# Mutating a minibinder against a head-tail adaptor protein

The surface that this minibinder covers on its target, a head-tail adaptor protein, consists of β-strands and adjoining loops. A hydrophobic patch of valine and leucine lies among charged side chains, many of them lysines and arginines. The 64-residue binder lays two helices across it.

Target sequence: MRVLEFSVMGQQIEKRGDFSGLVAGSEQYMTAKFYFDREWAGKVKVAEFRRIDSKIAECFSEKITGNCCIVRTEVLHGKKWYVNVVGLGKDGMKLSTNRVEVKQEE

Starting binder sequence: NEEEFEEEWERRASRRLDMFEEFVSRVKRELKEEGVEGFSDEEFERRVDEQWESFKEELREELS

In silico complex, binder last:
């Protein structure tokens, strides 16, 4: 199973490591792993995925636990998809990132 | 047409964030009602985890 890594620093998310050789539809699911800075400590974190080669305005929300979540099959069928992260603390503090694009070969 | 698609996606994303905030607030209220003052981050996240699947269904119903 492939693990896709991301660095999350404040309101910025970026790809971390190797994203080469991804083929759309080749995996049933993957793991996304996130490396969070201190601003994200103590927040409940959710990854939002959007497949951008689809005309369906649908997102897939995955709870991040242990700095990881799944990337669903539906997302992995796309040639391009976005991910961003949203966090909410028990004190009401919220944080969200830009969207980062992941490209996959057909 | 692509601009309209992006606007709809943004609208749905904003609604999901609102629902997430309401959900988190609900969990916080439950912990306070149980008499847990100053509950830890771990307790908070564990309670969210317990209710996450139900919340995902709320999202699907609202945004489908």
């Amino acid at each position: 199973m492939r693990v896709l890594e991301f660095s999350v620093m404040g309101q910025q998310i970026e790809k971390r490591g190797d994203f080469s050789g991804l083929v759309a539809g080749s995996e049933q699911y993957m793991t996304a792993k996130f490396y969070f800075d201190r601003e994200w400590a103590g927040k409940v974190k959710v990854a939002e995925f959007r497949r951008i080669d689809s005309k369906i305005a649908e997102c897939f929300s995955e709870k991040i636990t242990g700095n990881c979540c799944i990337v669903r099959t539906e997302v992995l069928h796309g040639k391009k998809w976005y991910v961003n992260v949203v966090g909410l603390g028990k004190d009401g503090m919220k944080l969200s990132t830009n969207r980062v694009e992941v490209k996959q070969e057909e | 047409n692509e601009e309209e698609f992006e606007e709809e996606w943004e609208r749905r994303a904003s609604r999901r964030l609102d629902m997430f905030e309401e959900f988190v607030s609900r969990v916080k209220r439950e912990l306070k009602e149980e008499g847990v003052e100053g509950f830890s981050d771990e307790e908070f996240e564990r309670r969210v985890d317990e209710q996450w699947e139900s919340f995902k269904e709320e999202l699907r119903e609202e945004l489908s």

All structures and outcomes here are computed predictions, and none comes from an experiment. Each mutant is made from, and ranked against, the working design, meaning the best binder so far.

## 1. F5P

Binder Phe5, early in the first helix, rests against target Lys55. With proline there, the mutant ranks lower and is dropped. No reliable binding arrangement emerges, so contacts cannot explain the result.

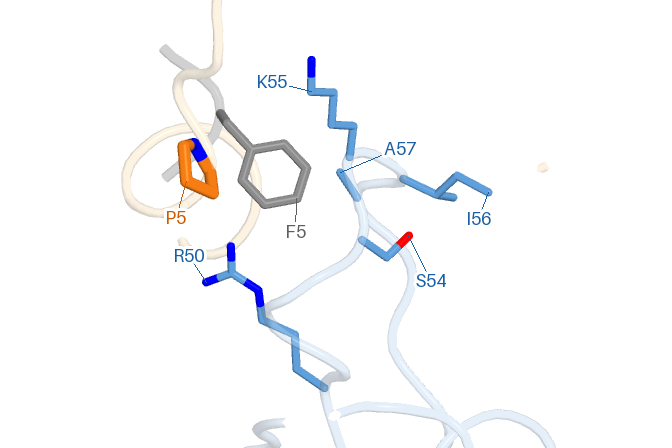
F5P is overlaid on the earlier design's pose near target Lys55 and Ala57, with the old side chain gray, the new one orange and target residues blue. These views use one predicted model apiece and draw its polar contacts as dashes; the description keeps to bonds found in a majority of the models.

## 2. E45D

Glu45, in the binder's second helix, forms a salt bridge with target Lys63. Shortened to aspartate, it gives a mutant that ranks far higher and becomes the working design.

Asp45 keeps the bridge. One turn along, binder Asp49 now packs against target Lys63 and hydrogen-bonds to target Thr65, while binder Leu17 meets target Val86. The shorter acid may let the helix settle closer without giving up its charge pairing.

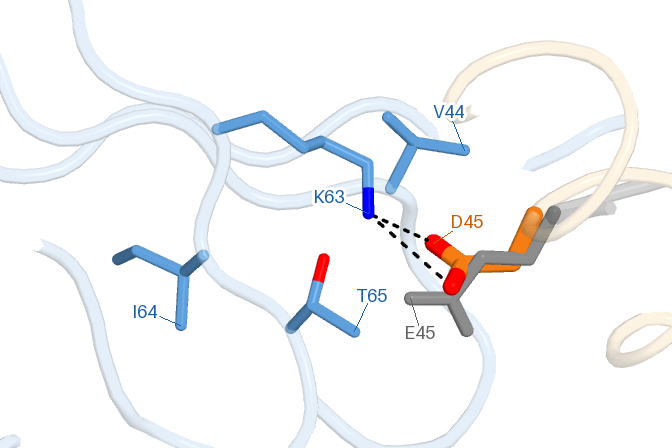
E45D is shown with target Lys63 and Thr65.

## 3. R16H

Arg16, in the binder's first helix, makes a salt bridge to target Glu48, lies against target Cys59, and hydrogen-bonds to that cysteine's backbone and to target Ser61. The histidine mutant ranks lower and is discarded.

His16 retains only the Cys59 packing. Shorter and mostly uncharged, histidine probably cannot reproduce arginine's polar contacts.

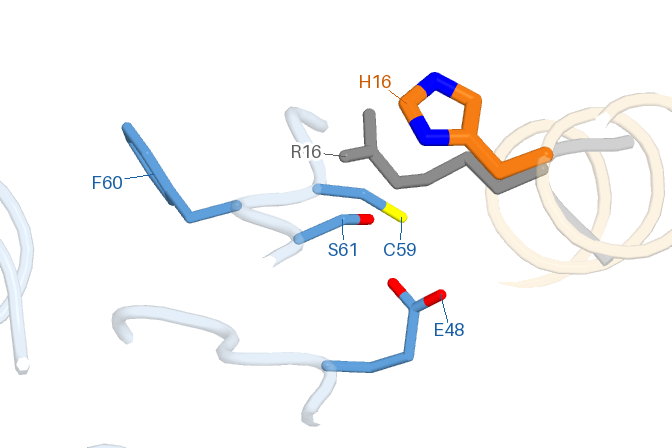
R16H appears beside target Glu48, Cys59 and Ser61.

## 4. W9D/V48A

Binder Trp9 lies against target Arg50 and Ala57, and binder Val48 against target Val44 and Lys63. The double mutant ranks higher, and both mutations join the working design.

Asp9 forms a salt bridge with Arg50, and Ala48 keeps valine's partners. Binder Glu6 loses its own bridge to Arg50, and binder Glu8 and Arg12 leave Ala57. A well-placed acid may outweigh those losses, though this pair alone cannot assign the credit.

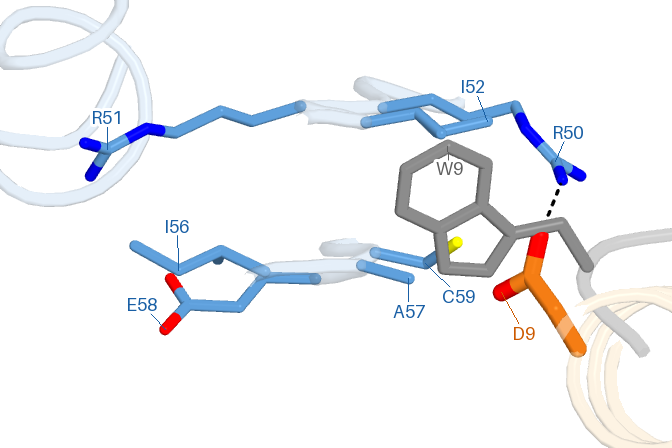
W9D is drawn with target Arg50, Ala57 and Cys59.

## 5. F44L/W52F

In the binder's second helix, Phe44 contacts target Val44, Gly89 and Lys90, while Trp52 covers target Val46, Ser61, Glu62 and Lys63. With both made smaller, the mutant ranks far lower, and neither change is kept. Its placement on the target is uncertain. Too much packing surface may be gone, but the two effects cannot be separated here.

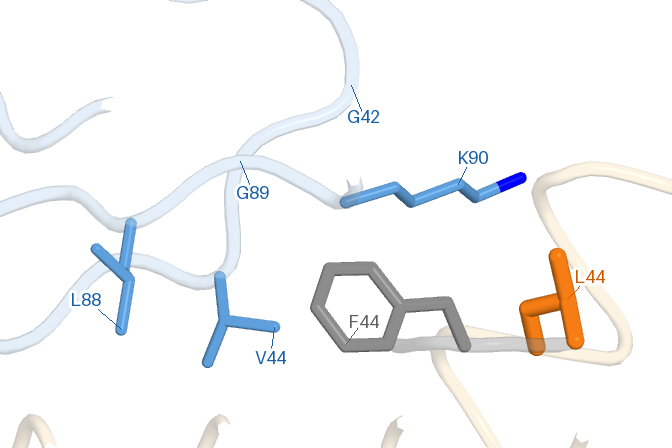
F44L is shown among target Val44, Gly89 and Lys90.

## 6. R16Y

Tyrosine replaces binder Arg16, the partner of target Glu48, Cys59 and Ser61. This mutant ranks far lower, so arginine stays. No dependable complex is predicted; a rigid, neutral ring is plausibly a poor substitute for a long, flexible hydrogen-bond donor.

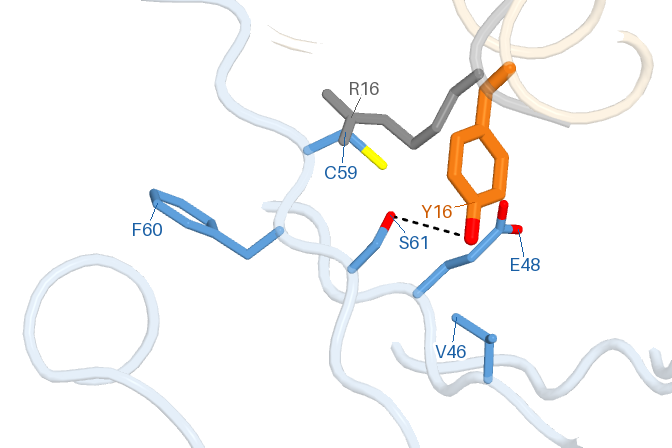
R16Y is drawn near target Glu48, Cys59 and Ser61.

## 7. W52I/K56N

Binder Trp52 spans target Val46 and Ser61 through Lys63. Binder Lys56 pairs with target Glu62, close to the like charge of target Arg72. The mutant ranks far lower and is set aside.

It has no convincing bound position. Isoleucine may lack the broad, flat face this site suits, although losing the lysine could contribute.

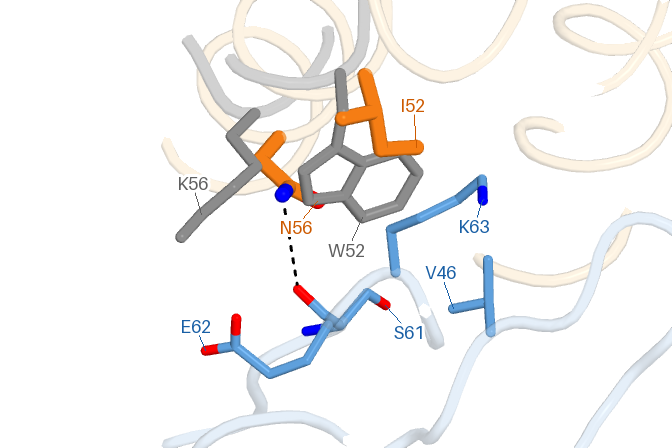
W52I/K56N appears with target Val46, Ser61, Glu62 and Lys63.

## 8. E21T/V24F

Binder Glu21 touches target Leu88 and bridges to target Lys94, and binder Val24 meets target Val44 and Leu88. The pair ranks far lower, leaving the working design unchanged.

Thr21 hardly reaches its neighbors. Phe24 extends to target Val46, while binder Phe20 loses target Val44 and binder Arg16 loses its hydrogen bonds to target Cys59 and Ser61. The new ring may crowd the first helix, but neither mutation is tested alone.

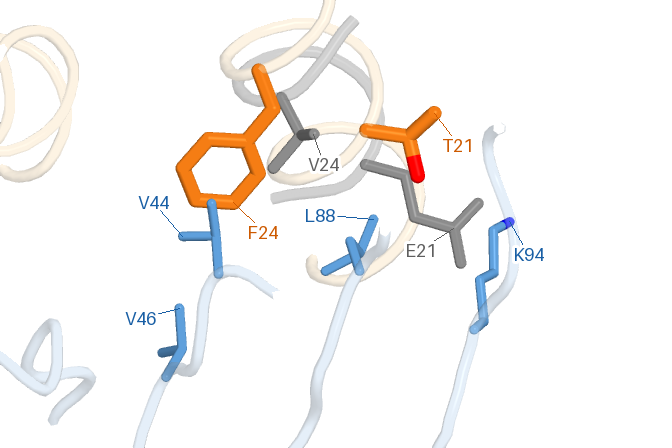
E21T/V24F is shown with target Val44, Val46, Leu88 and Lys94.

## 9. K56I

Isoleucine replaces binder Lys56, which bridges to target Glu62 near target Arg72. The mutant ranks about the same and is not adopted. Ile56 leans on target Ser61 instead. New packing and relief from charge repulsion may offset the lost bridge and the loss of binder Arg16's backbone hydrogen bond to target Cys59.

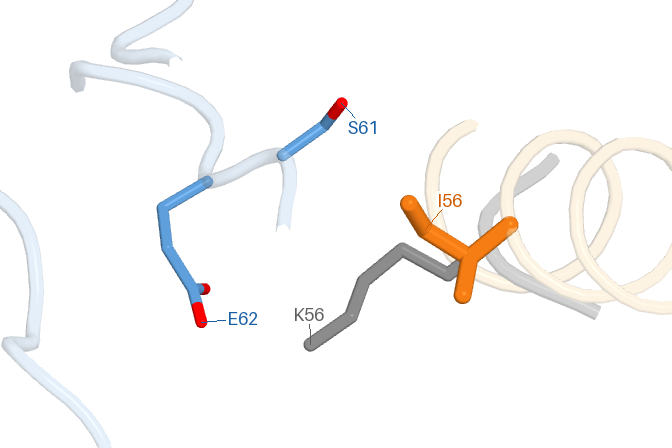
K56I is drawn beside target Ser61 and Glu62.

## 10. R16L

Binder Arg16, engaged with target Glu48, Cys59 and Ser61, becomes leucine. The result ranks far lower and is dropped. Leu16 only grazes those residues and has no side-chain hydrogen-bonding group. A new bridge from binder Asp9 to target Arg99 apparently does not compensate.

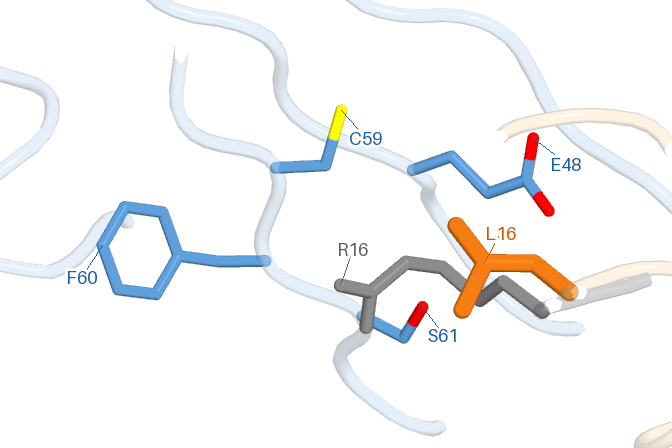
R16L appears near target Glu48, Cys59 and Ser61.

## 11. R16H

Histidine again replaces binder Arg16 opposite target Glu48, Cys59 and Ser61, now in a binder carrying Asp9 and Ala48. Here it ranks far lower and is rejected. Only the Cys59 packing survives, which suggests that covering the cysteine is not enough.

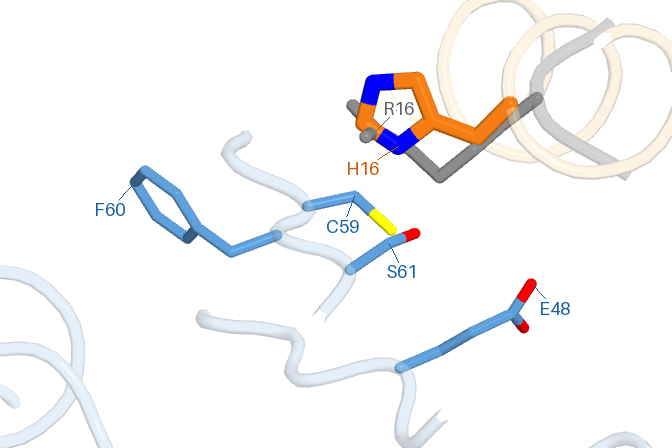
R16H is shown with target Glu48, Cys59 and Ser61.

## 12. D41A

Asp41, early in the binder's second helix, touches target Gly42 and pairs with target Lys90. Alanine ranks lower, so aspartate remains. Ala41 still meets Gly42, making the missing salt bridge the likely cost.

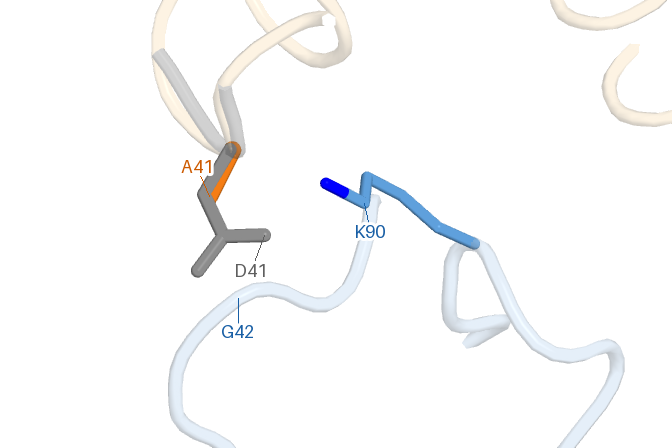
D41A is drawn with target Gly42 and Lys90.

## 13. D9E/E21L

Binder Asp9 bridges to target Arg50, and binder Glu21 to target Lys94 while touching target Leu88. This combination ranks far lower and is not kept.

Glu9 rests on target Ala57 without the bridge, and Leu21 keeps only Leu88. Binder Phe20 also loses target Val44 and Val86. The acid's length may matter at position 9, though the second mutation clouds that inference.

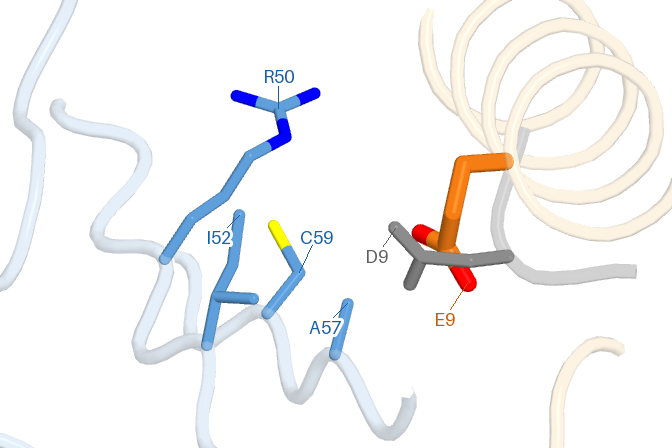
D9E appears beside target Arg50 and Ala57.

## 14. D9A/E21R

The same binder acids, partners of target Arg50 and Lys94, become alanine and arginine. The mutant ranks far lower, and both acids stay.

Ala9 makes only glancing contact with target Ala57. Arg21 lies against target Leu88 and Lys94, bringing positive charges together, and binder Arg16 loses its polar links to target Glu48 and Ser61. Lost attraction and added repulsion could both contribute.

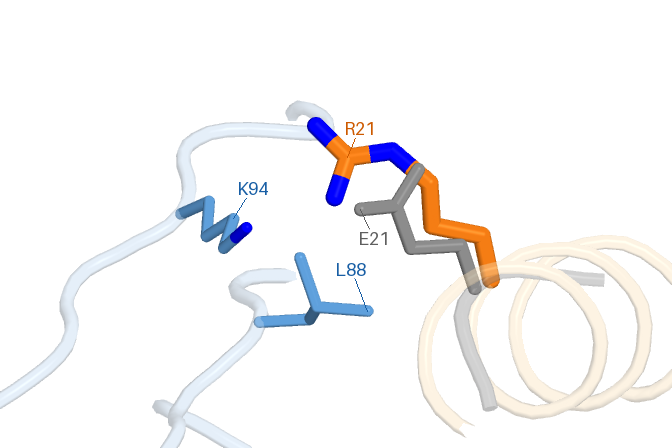
E21R is shown with target Leu88 and Lys94.

## 15. D9W

Binder Asp9, paired with target Arg50, reverts to tryptophan while binder Ala48 remains. The reversion ranks far lower and is discarded.

Trp9 presses against target Glu48, Arg50 and Cys59, and the binder shifts. Its Glu6 gains bridges to target Arg50 and Arg99, but its Arg16 loses the Glu48 bridge and its Phe20 leaves target Val44 and Val86. This isolates position 9 and supports a real contribution from aspartate in mutant 4.

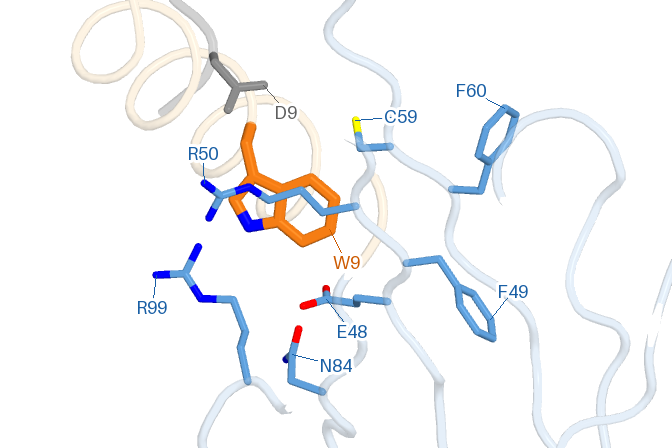
D9W is drawn among target Glu48, Arg50, Cys59 and Arg99.

## 16. E21F

Phenylalanine replaces binder Glu21, which touches target Leu88 and bridges to target Lys94. The ranking is essentially unchanged, and the working design keeps glutamate.

Phe21 contacts target Val86, Leu88 and Lys94, while binder Phe20 loses Leu88. Broader packing seems able to replace the salt bridge, so its loss alone need not explain mutants 8, 13 and 14.

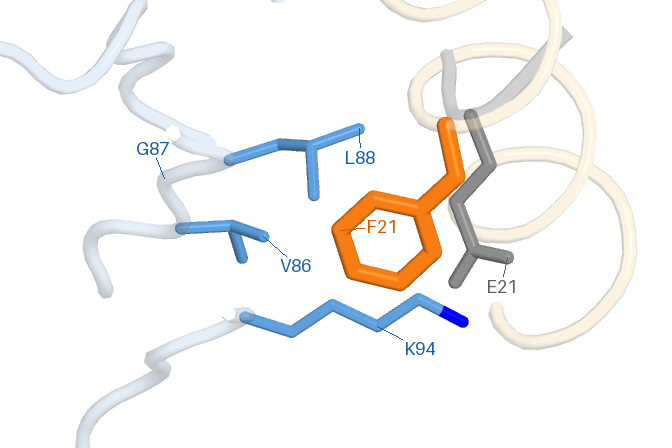
E21F appears with target Val86, Leu88 and Lys94.

## 17. R16I

Isoleucine takes the place of binder Arg16 beside target Glu48, Cys59 and Ser61. It ranks far lower and is dropped. Ile16 touches only Cys59. Like histidine, tyrosine and leucine, it probably lacks the combination of reach and hydrogen bonding that suits this site.

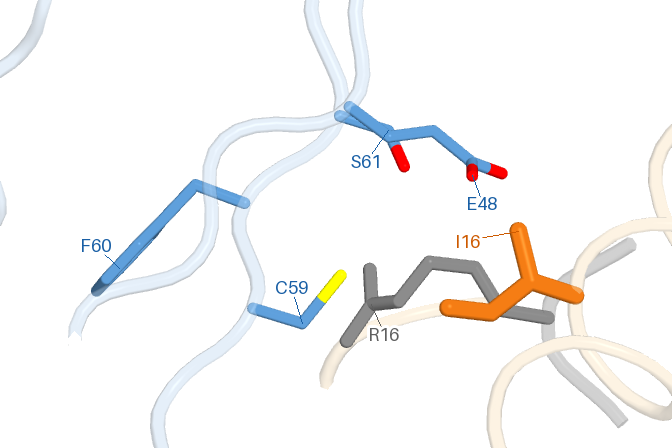
R16I is shown near target Glu48, Cys59 and Ser61.

## 18. E8A/W52F

Binder Glu8 has no persistent target contact, whereas binder Trp52 covers target Val46, Ser61, Glu62 and Lys63. The mutant ranks higher and becomes the working design.

Phe52 keeps all those partners, and Ala8 stays unengaged. Binder Leu17 and Phe20 gain contact with target Lys94 and Gly87, respectively, although binder Arg16 loses its bridge to target Glu48 and binder Ala48 leaves target Lys63. The smaller ring may seat better, or alanine may favor the helix. That Phe52 is tolerated here casts suspicion on F44L in mutant 5.

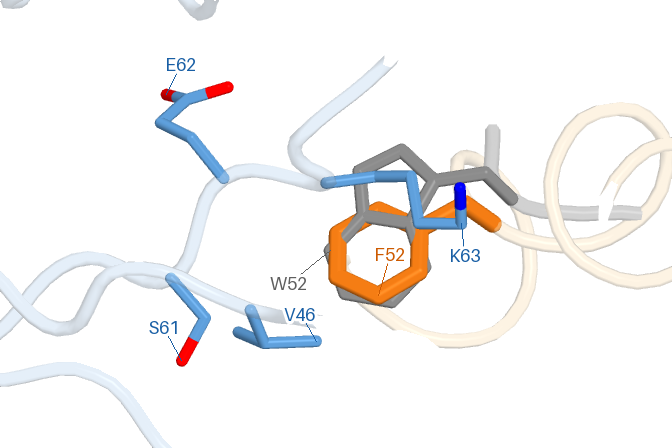
W52F is drawn with target Val46, Ser61, Glu62 and Lys63.

## 19. F5P/D49S

Binder Phe5 now touches target Ala57, and binder Asp49 bridges to target Lys63 and hydrogen-bonds to target Thr65. The mutant ranks about level with the working design, which is retained.

Pro5 lies along target Ser54 through Ala57, Ser49 hydrogen-bonds to Lys63 and Thr65, and binder Arg12 bonds to the Ala57 backbone. These contacts may balance the lost bridge. Compared with mutant 1, this suggests that proline's effect depends on the rest of the sequence.

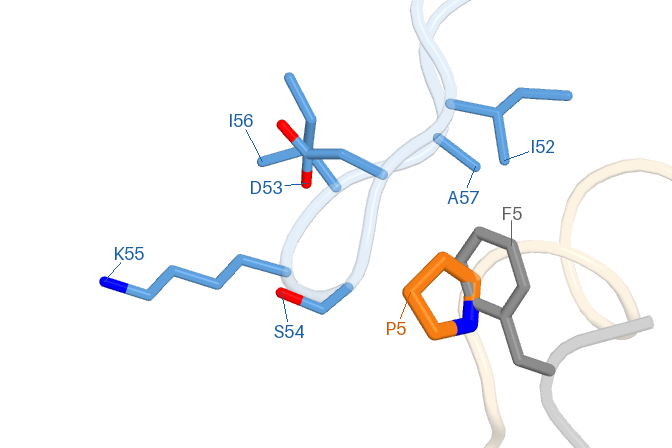
F5P appears beside target Ser54, Lys55, Ile56 and Ala57.

## The resulting design and what the target favors

The best design is mutant 18, which carries E8A/W9D/E45D/V48A/W52F and ranks far higher than the start.

Final binder sequence: NEEEFEEADERRASRRLDMFEEFVSRVKRELKEEGVEGFSDEEFDRRADEQFESFKEELREELS

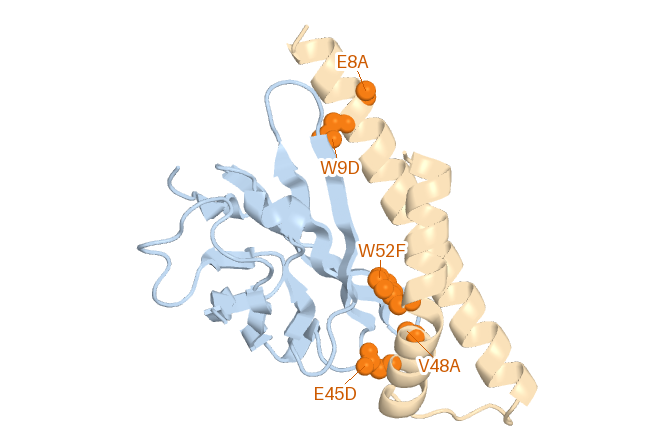
The final complex shows the target in pale blue and the binder in pale orange, with side chains that differ from the start as orange spheres.

The predictions favor an aromatic center, with binder Phe20, Phe44 and Phe52 covering the patch formed by target Val44, Val46, Val86 and Leu88. The case for Phe20 rests on contacts alone, since it is never mutated.

Around that center, they favor short acids facing the target's positive charges: binder Asp9 at target Arg50, Asp41 at target Lys90, and Asp45 at target Lys63. At binder position 16 they prefer arginine, whose hydrogen bonds to target Cys59 and Ser61 persist in the final design even without the salt bridge. Binder positions 21 and 56 are more permissive, accepting phenylalanine and isoleucine respectively, so salt bridges are not all equally valuable.

The predictions argue against replacing Arg16, removing the acid at 41, or putting tryptophan at 9. Less certainly, because the evidence comes from paired mutations, they also disfavor aliphatic side chains at binder positions 44 and 52, extra bulk at 24, and a positive charge at 21.